Interface edits in an antibody Fv against an MmcQ/YjbR family protein

The starting design is an antibody Fv that sits on a largely helical patch, and the adjoining loops, of an MmcQ/YjbR family DNA-binding protein from Lactobacillales. All structures and outcomes here are computed, and none is measured.

Target sequence: MSNRKIIALIFEKDEKLMINLKLKPQHGELMRSRNGVYPGYHMNKTHWNTITVNKTDVSKNELINMIRESDKLTQ

Starting design: VH: EVQLVQSGAEVKKPGESLKISCKGSGYTFTDDPIGWVRQMPGKGLEWMGMILPENSATRYSPSFQGQVTISADKSITTAYLQWSSLKASDTAMYYCARLDDLDLIYVFDPWGQGTLVTVSS VL: DIVMTQTPLSSPVTLGQPASISCRSSQSIEDDYGDNYLSWLQQRPGQPPRLLIYKGSNRASGVPDRFSGSGAGTDFTLKISRVEAEDVGVYYCMQGLYVPYTFGGGTKVEIK

Predicted structure:
């Protein structure tokens, strides 16, 4: 059978849309200075970060790049 | 070829301001963080902080927080290290380095040639 | 802050003979996925640092195979199998996992 690769976890909490993404630890240190970016909710906090997608100053292009990074890191 | 070219040596007096530069070429400047490292005369290496040029997000070593400003201008692929008021103890060699993705971690490669800053009365 | 302790402080070596440098961290720099955030840097006299080894054991591009790194967690070693004149300089270990990133105090390799 197949193993599921978890690139991103999308969930809703307190009526906010959240996404958990895996980043290089050094990249995560930089991104957590942005509004709406937090240590990973219910995830390993060294690599995982939670972004409140509808309440962040992270741009769409930045988010796409972060998803791309999470994909590379989870392979 | 990826290169980081730093601005030339500086001789300053205490109390003066200074902004030194690190120009990147041969890669997509906005994709990778730039770190700054101090080497005091005859001493080892000290990480000062880093910046992600795409969004100007910064992270400072606690020892340098509030002592320097790290910035970038992505339109000219250049990062900066800045003092508002130099002290004699700021006399050192200053390196920039790219945080390059090697096998899914960031490592410091390459390094700039260094900028010697001398602060004396 | 993670303290990186290098030994020896100075390593005088006869040309063609091996050199071995130890680096120990005050806490593990291995992440939960088994990656070690340990780099080895070479600083030749009058030059900027140069990356030699990353992830504890991987040679950077263009680094001769006489350089090798080993170790995990808190205990790392850089070896030069046959020291050449161009290897004179100061070698630093560096951890890149936890802010502030920190360096060892350096090991001077010189020809005796």
């Amino acid at each position: 059978m197949s193993n599921r690769k978890i690139i991103a976890l999308i969930f809703e909490k307190d009526e906010k849309l959240m996404i958990n993404l895996k980043l290089k630890p050094q990249h995560g240190e930089l991104m957590r200075s942005r509004n709406g970016v937090y240590p990973g909710y219910h995830m390993n906090k060294t690599h995982w970060n939670t972004i409140t997608v509808n309440k962040t100053d992270v741009s769409k292009n930045e988010l796409i790049n972060m998803i791309r990074e999470s994909d590379k890191l989870t392979q | 070829e990826v290169q980081l070219v730093q601005s030339g040596a500086e001789v300053k007096k205490p109390g003066e301001s200074l902004k030194i530069s690190c120009k990147g070429s041969g890669y997509t400047f906005t994709d990778d963080p730039i770190g700054w490292v101090r080497q005091m005369p005859g001493k080892g290496l000290e990480w000062m902080g880093m910046i992600l040029p795409e969004n100007s997000a910064t992270r400072y070593s606690p020892s340098f927080q509030g002592q320097v400003t790290i910035s970038a201008d992505k339109s000219i692929t250049t990062a900066y290290l800045q003092w508002s008021s130099l002290k004699a103890s700021d006399t050192a060699m200053y390196y920039c380095a790219r945080l390059d993705d090697l096998d899914l971690i960031y490592v410091f490669d390459p390094w700039g040639q260094g900028t010697l800053v001398t602060v004396s009365s | 802050d993670i303290v990186m302790t290098q030994t020896p402080l100075s390593s005088p070596v006869t040309l063609g003979q091996p050199a071995s440098i130890s680096c120990r961290s005050s806490q593990s720099i291995e992440d939960d996925y088994g990656d070690n955030y340990l780099s080895w840097l070479q600083q030749r006299p009058g030059q900027p640092p140069r990356l030699l080894i990353y992830k504890g054991s991987n040679r950077a591009s263009g680094v001769p195979d006489r350089f090798s790194g080993s170790g995990a967690g808190t205990d790392f070693t850089l070896k030069i199998s046959r020291v050449e004149a161009e290897d004179v300089g100061v070698y630093y270990c560096m951890q890149g996992l936890y802010v502030p990133y920190t360096f060892g105090g350096g090991t001077k390799v010189e020809i005796k």

Binder residues carry H: (heavy chain) or L: (light chain) and are numbered sequentially along each chain; unprefixed residues belong to the target.

H:P33, H:M50, H:L52 and H:A57 gather around L30, while H:R59 and H:D101 form salt bridges with E29 and K24, respectively. CDR-H3 and CDR-L3 meet at Q26, and CDR-L1 reaches K22, N44 and H47. Each round edits the best design so far, called the reference, and is compared with it.

Round 1 tests H:E54D/L:Y33E. H:E54 lies near the like-charged E62, and L:Y33 rests against K22 and H47. Predicted binding is improved, and the variant becomes the reference. L:E33 forms a salt bridge with K22, L:D32 gains a hydrogen bond to H47, and H:L99 meets Q26. H:D54 remains near E62, so the new charge pair is the likelier cause, although neither edit is isolated.

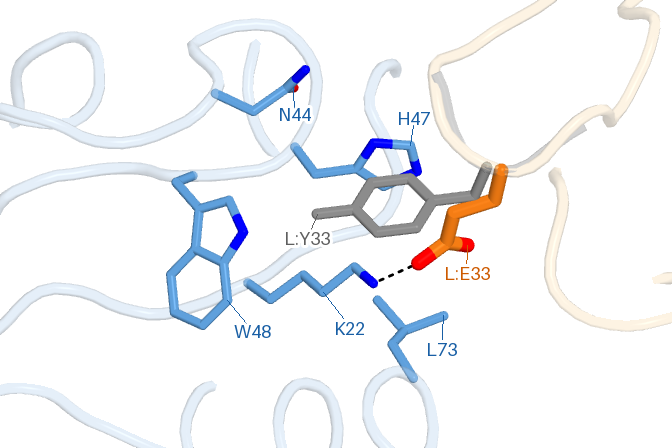
L:Y33E near K22 and H47, with the old side chain gray, the new one orange and target residues blue. Only one of the repeated predictions is pictured each time, with dashes for its possible hydrogen bonds; the discussion ignores those that don't recur across predictions.

Round 2 introduces H:Y106E/L:G96E. H:Y106 lies across K24, Q26 and H27, and both original residues make backbone hydrogen bonds to Q26. The pair is expected to hurt and is dropped. The backbone bonds survive, but H:E106 does not reach H27. Losing the broad aromatic surface may be costly, as may placing both acids around Q26.

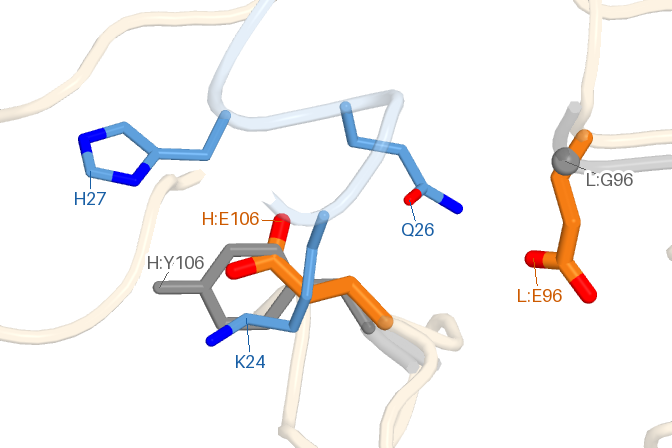
H:Y106E/L:G96E beside K24, Q26 and H27.

Round 3 makes H:A57S/L:D31Y. H:A57 touches L30, and L:D31 sits against H47 and hydrogen-bonds to it. The modelled interaction gets much weaker, and the reference stands. H:S57 still touches L30, and L:Y31 contacts N44 and H47. However, L:D32 loses its hydrogen bonds to those residues and takes over the K22 salt bridge from L:E33, suggesting that the bulky ring disturbs the polar network of CDR-L1.

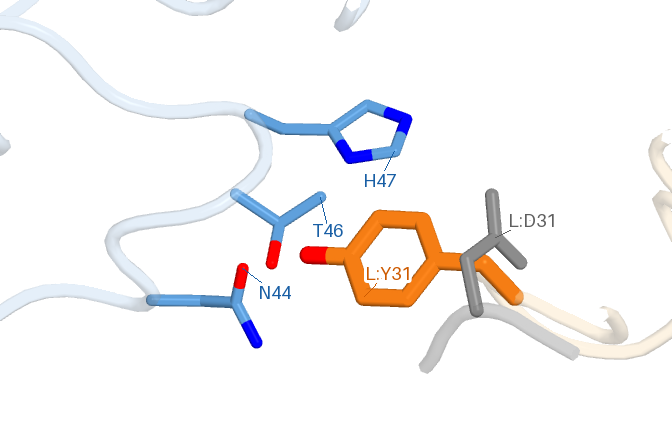
L:D31Y with N44, T46 and H47.

Round 4 combines H:Y106N/L:Y37R, replacing the tyrosine over K24, Q26 and H27 and the one against P25. Predicted binding is sharply reduced, and neither edit is kept. The variant cannot be placed reliably on the target, so its contacts are unknown. Removing both rings plausibly strips away much of the central packing.

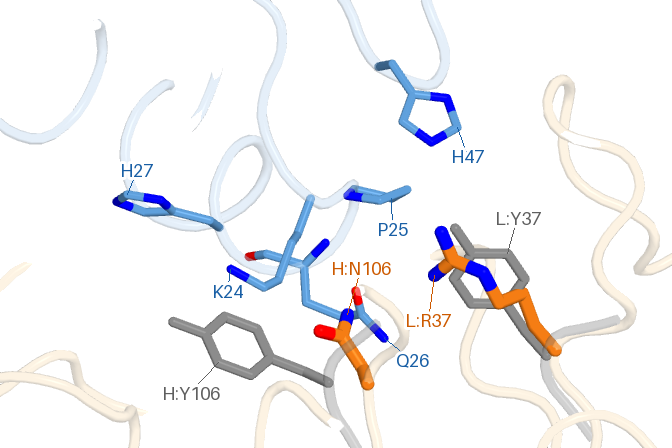
H:Y106N/L:Y37R laid onto the reference's pose, near K24, P25, Q26 and H27.

Round 5 tries L:Y37H alone, at the tyrosine that covers P25. It is predicted to weaken binding and is discarded. Histidine still meets P25, but H:Y106 loses its H27 contact and its backbone bond to Q26. The larger tyrosine may help seat the neighbouring CDR-H3.

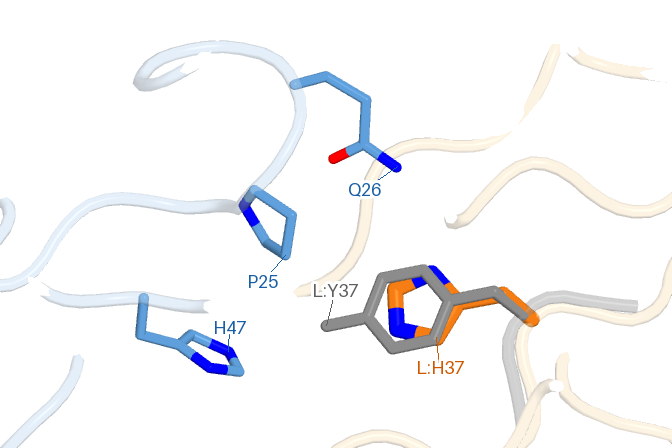
L:Y37H next to P25, Q26 and H47.

Round 6 tests H:I51L/L:E33D. H:I51 only grazes L30, while L:E33 pairs with K22. The edits are expected to help, and both are carried forward. H:L51 remains marginal and L:D33 keeps the salt bridge, so the contacts do not explain the gain. Possibly the shorter acid holds the lysine with less loss of flexibility.

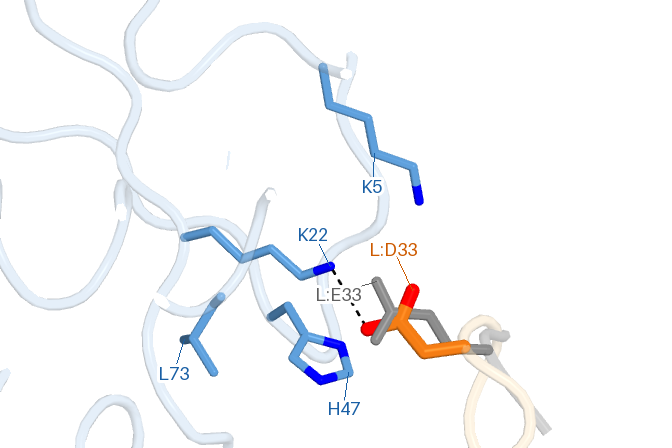
L:E33D among K5, K22, H47 and L73.

Round 7 applies H:L52E/L:D32Q. In the current reference, H:L52 lightly brushes H27, L30 and M31, and L:D32 hydrogen-bonds to N44. The modelled interaction gets weaker, so the pair is set aside. L:Q32 keeps the bond and adds packing against N44, H:E52 stays in faint contact, and H:L99 leaves Q26. A charge beside the nonpolar L30 and M31 could be responsible, as could removing an acid from CDR-L1.

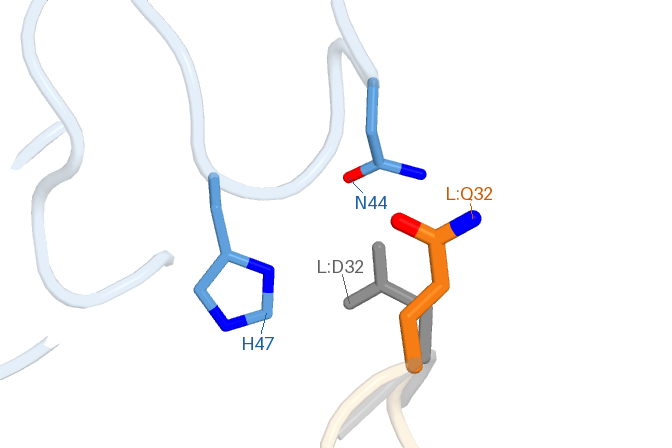
L:D32Q beside N44 and H47.

Round 8 brings in H:L51W/H:L104V. H:L51 scarcely reaches L30, and H:L104 leans on L73. The pair is expected to hurt greatly and is rejected. No dependable bound arrangement emerges. Tryptophan might crowd the base of CDR-H2, or valine might reshape CDR-H3, but neither idea can be checked against contacts.

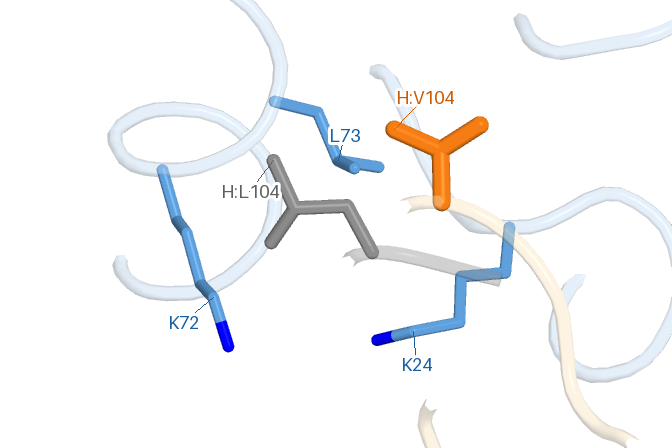
H:L104V with K24, K72 and L73.

Round 9 makes H:I105Y, at a CDR-H3 residue that just skims K24. Predicted binding is greatly reduced, and isoleucine stays. The tyrosine engages K24 no further, while H:L104 gains contact with K72 and H:Y106 loses its backbone bond to Q26. These shifts hint at a displaced loop but hardly explain so large a loss.

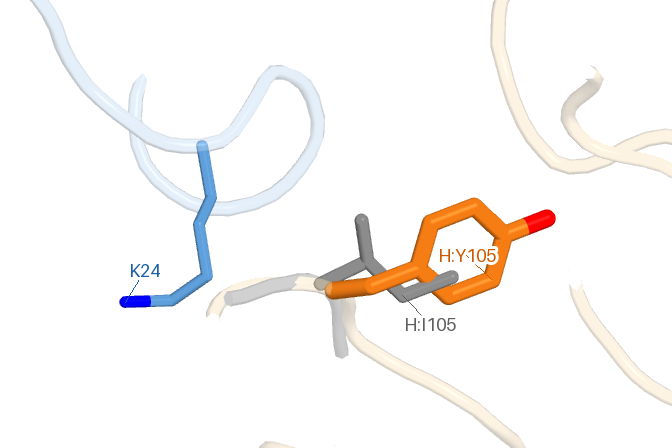
H:I105Y near K24.

Round 10 tests H:R59K/L:D33Y, at residues salt-bridged to E29 and K22, respectively. It is predicted to weaken binding and is not adopted. H:K59 preserves its bridge, whereas L:Y33 trades the charge pair for packing against K22 and H47 and a hydrogen bond to W48. As in round 1, an acid seems to suit K22 better than a ring does, though H:R59K may contribute.

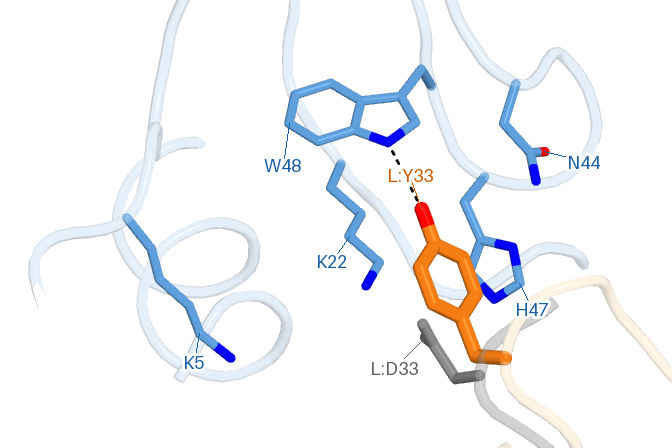
L:D33Y near K22, H47 and W48.

Round 11 introduces H:L52H/H:L104D. H:L52 sits at the fringe of H27, L30 and M31, and H:L104 contacts L73. Predicted binding is reduced, and both leucines remain. H:H52 settles against L30, H:D104 still touches L73, and both H:D104 and H:D101 form salt bridges with K72, while H:L99 loses Q26. The added contacts may not repay the cost of drawing polar groups out of water.

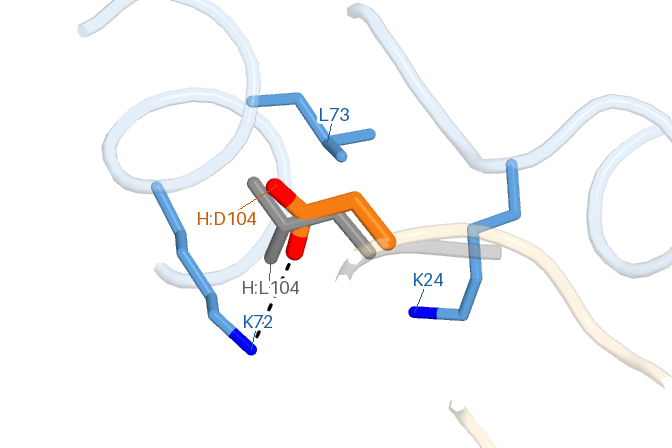
H:L104D beside K24, K72 and L73.

Round 12 tries L:G96D, where glycine bonds to Q26 through its backbone. The edit is predicted to strengthen binding and joins the reference. Aspartate keeps that bond and adds a side-chain hydrogen bond to Q26, which apparently outweighs the loss of H:L104 packing against L73 and of the H:Y106 backbone bond. The longer glutamate of round 2 makes no such addition, though it is tested only alongside H:Y106E.

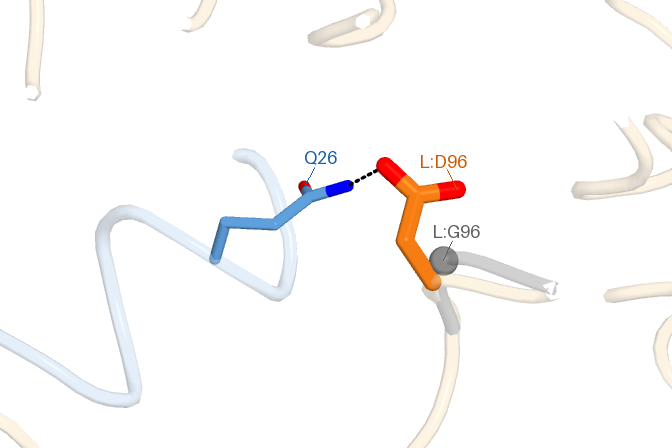
L:G96D next to Q26.

Round 13 makes L:D33R, reversing the charge of the residue paired with K22. The modelled interaction gets weaker, and aspartate is retained. Arginine hydrogen-bonds to the L73 backbone but puts a positive charge close to K22. Replacing attraction with repulsion is the likely cause, and this single edit supports an acid here.

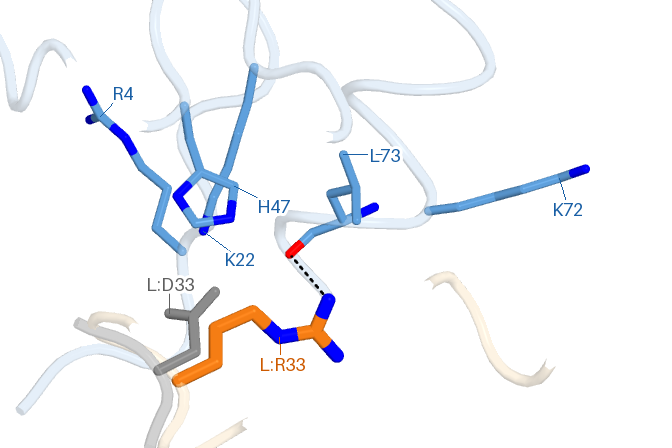
L:D33R among R4, K22, K72 and L73.

Round 14 applies H:L51I, restoring the starting residue at a position in slight contact with L30. Predicted binding is essentially unchanged, and the reference keeps leucine. Isoleucine is just as peripheral, which suggests that the gain in round 6 comes mainly from L:E33D.

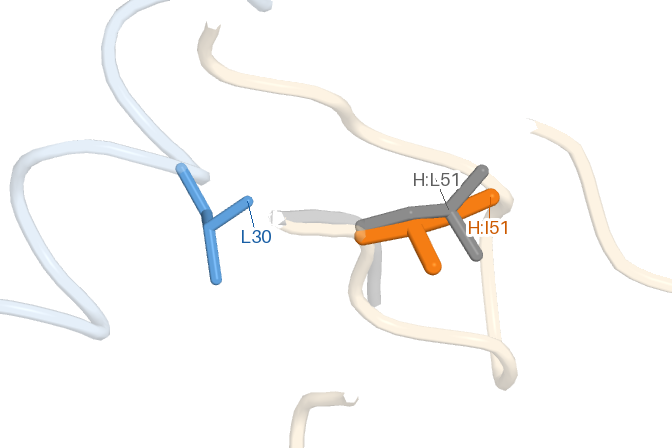
H:L51I near L30.

Round 15 tests H:D32S, at a CDR-H1 residue with no lasting target contact. The modelled interaction stays about the same, and the edit is not taken up. Serine also stays clear of the target, which probably explains why this charge matters little.

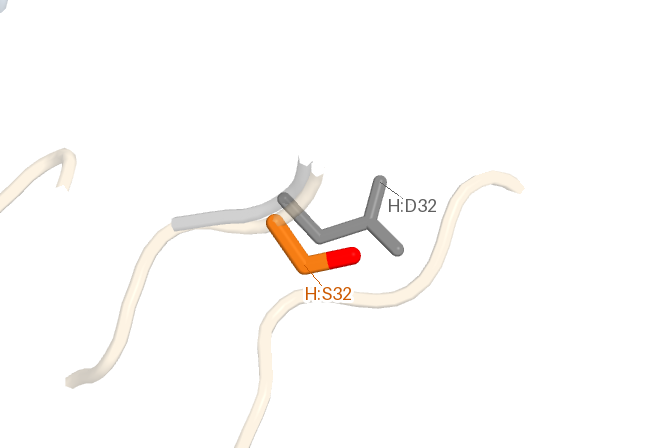
H:D32S, with no target residue close enough to draw.

Round 16 combines H:N55Q/L:D31R. H:N55 rests on R34 and hydrogen-bonds to E62, and L:D31 bonds to H47. The pair is predicted to weaken binding markedly and is dropped. H:Q55 keeps both partners, and L:R31 bonds to H47 and the backbones of L23 and T46, but L:Y37 loses a hydrogen bond to H47 and L:L97 parts from T46. As in round 3, a large replacement for L:D31 may displace its neighbours, although neither round isolates that edit.

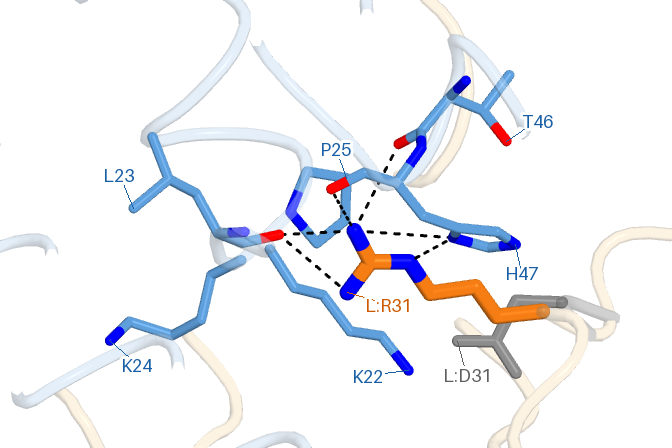
L:D31R with L23, P25, T46 and H47.

The best design is the reference set in round 12, carrying H:I51L/H:E54D/L:Y33D/L:G96D. Its predicted binding is greatly improved over the start, and its interface is modelled with moderate confidence.

Final design: VH: EVQLVQSGAEVKKPGESLKISCKGSGYTFTDDPIGWVRQMPGKGLEWMGMLLPDNSATRYSPSFQGQVTISADKSITTAYLQWSSLKASDTAMYYCARLDDLDLIYVFDPWGQGTLVTVSS VL: DIVMTQTPLSSPVTLGQPASISCRSSQSIEDDDGDNYLSWLQQRPGQPPRLLIYKGSNRASGVPDRFSGSGAGTDFTLKISRVEAEDVGVYYCMQDLYVPYTFGGGTKVEIK

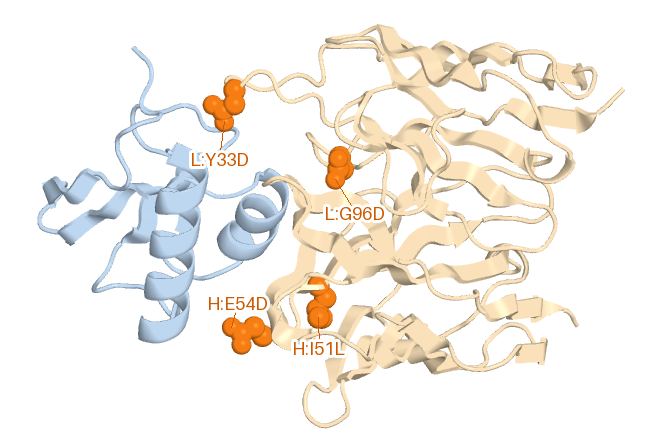
The final complex, with the target pale blue, the binder pale orange and side chains that differ from the start as orange spheres.

Against this target, the predictions favor short acidic side chains on the light chain: L:D33 facing K22 and L:D96 bonding to Q26, with less direct support for L:D31 at H47 and L:D32 at N44. They favor tyrosine at L:Y37 and, judging from paired edits, at H:Y106, together covering K24, P25 and Q26. The best design also retains nonpolar H:P33, H:M50 and H:A57 around L30, H:N55 against R34 and E62, and the salt bridges from H:R59 to E29 and H:D101 to K24.

The predictions disfavor a positive charge facing K22 and a tyrosine in place of H:I105. Paired edits also caution against bulk at L:D31 or H:L51 and against polar replacements for H:L52 and H:L104. Extra contacts alone are a poor guide, since several variants that add them are predicted to bind more weakly.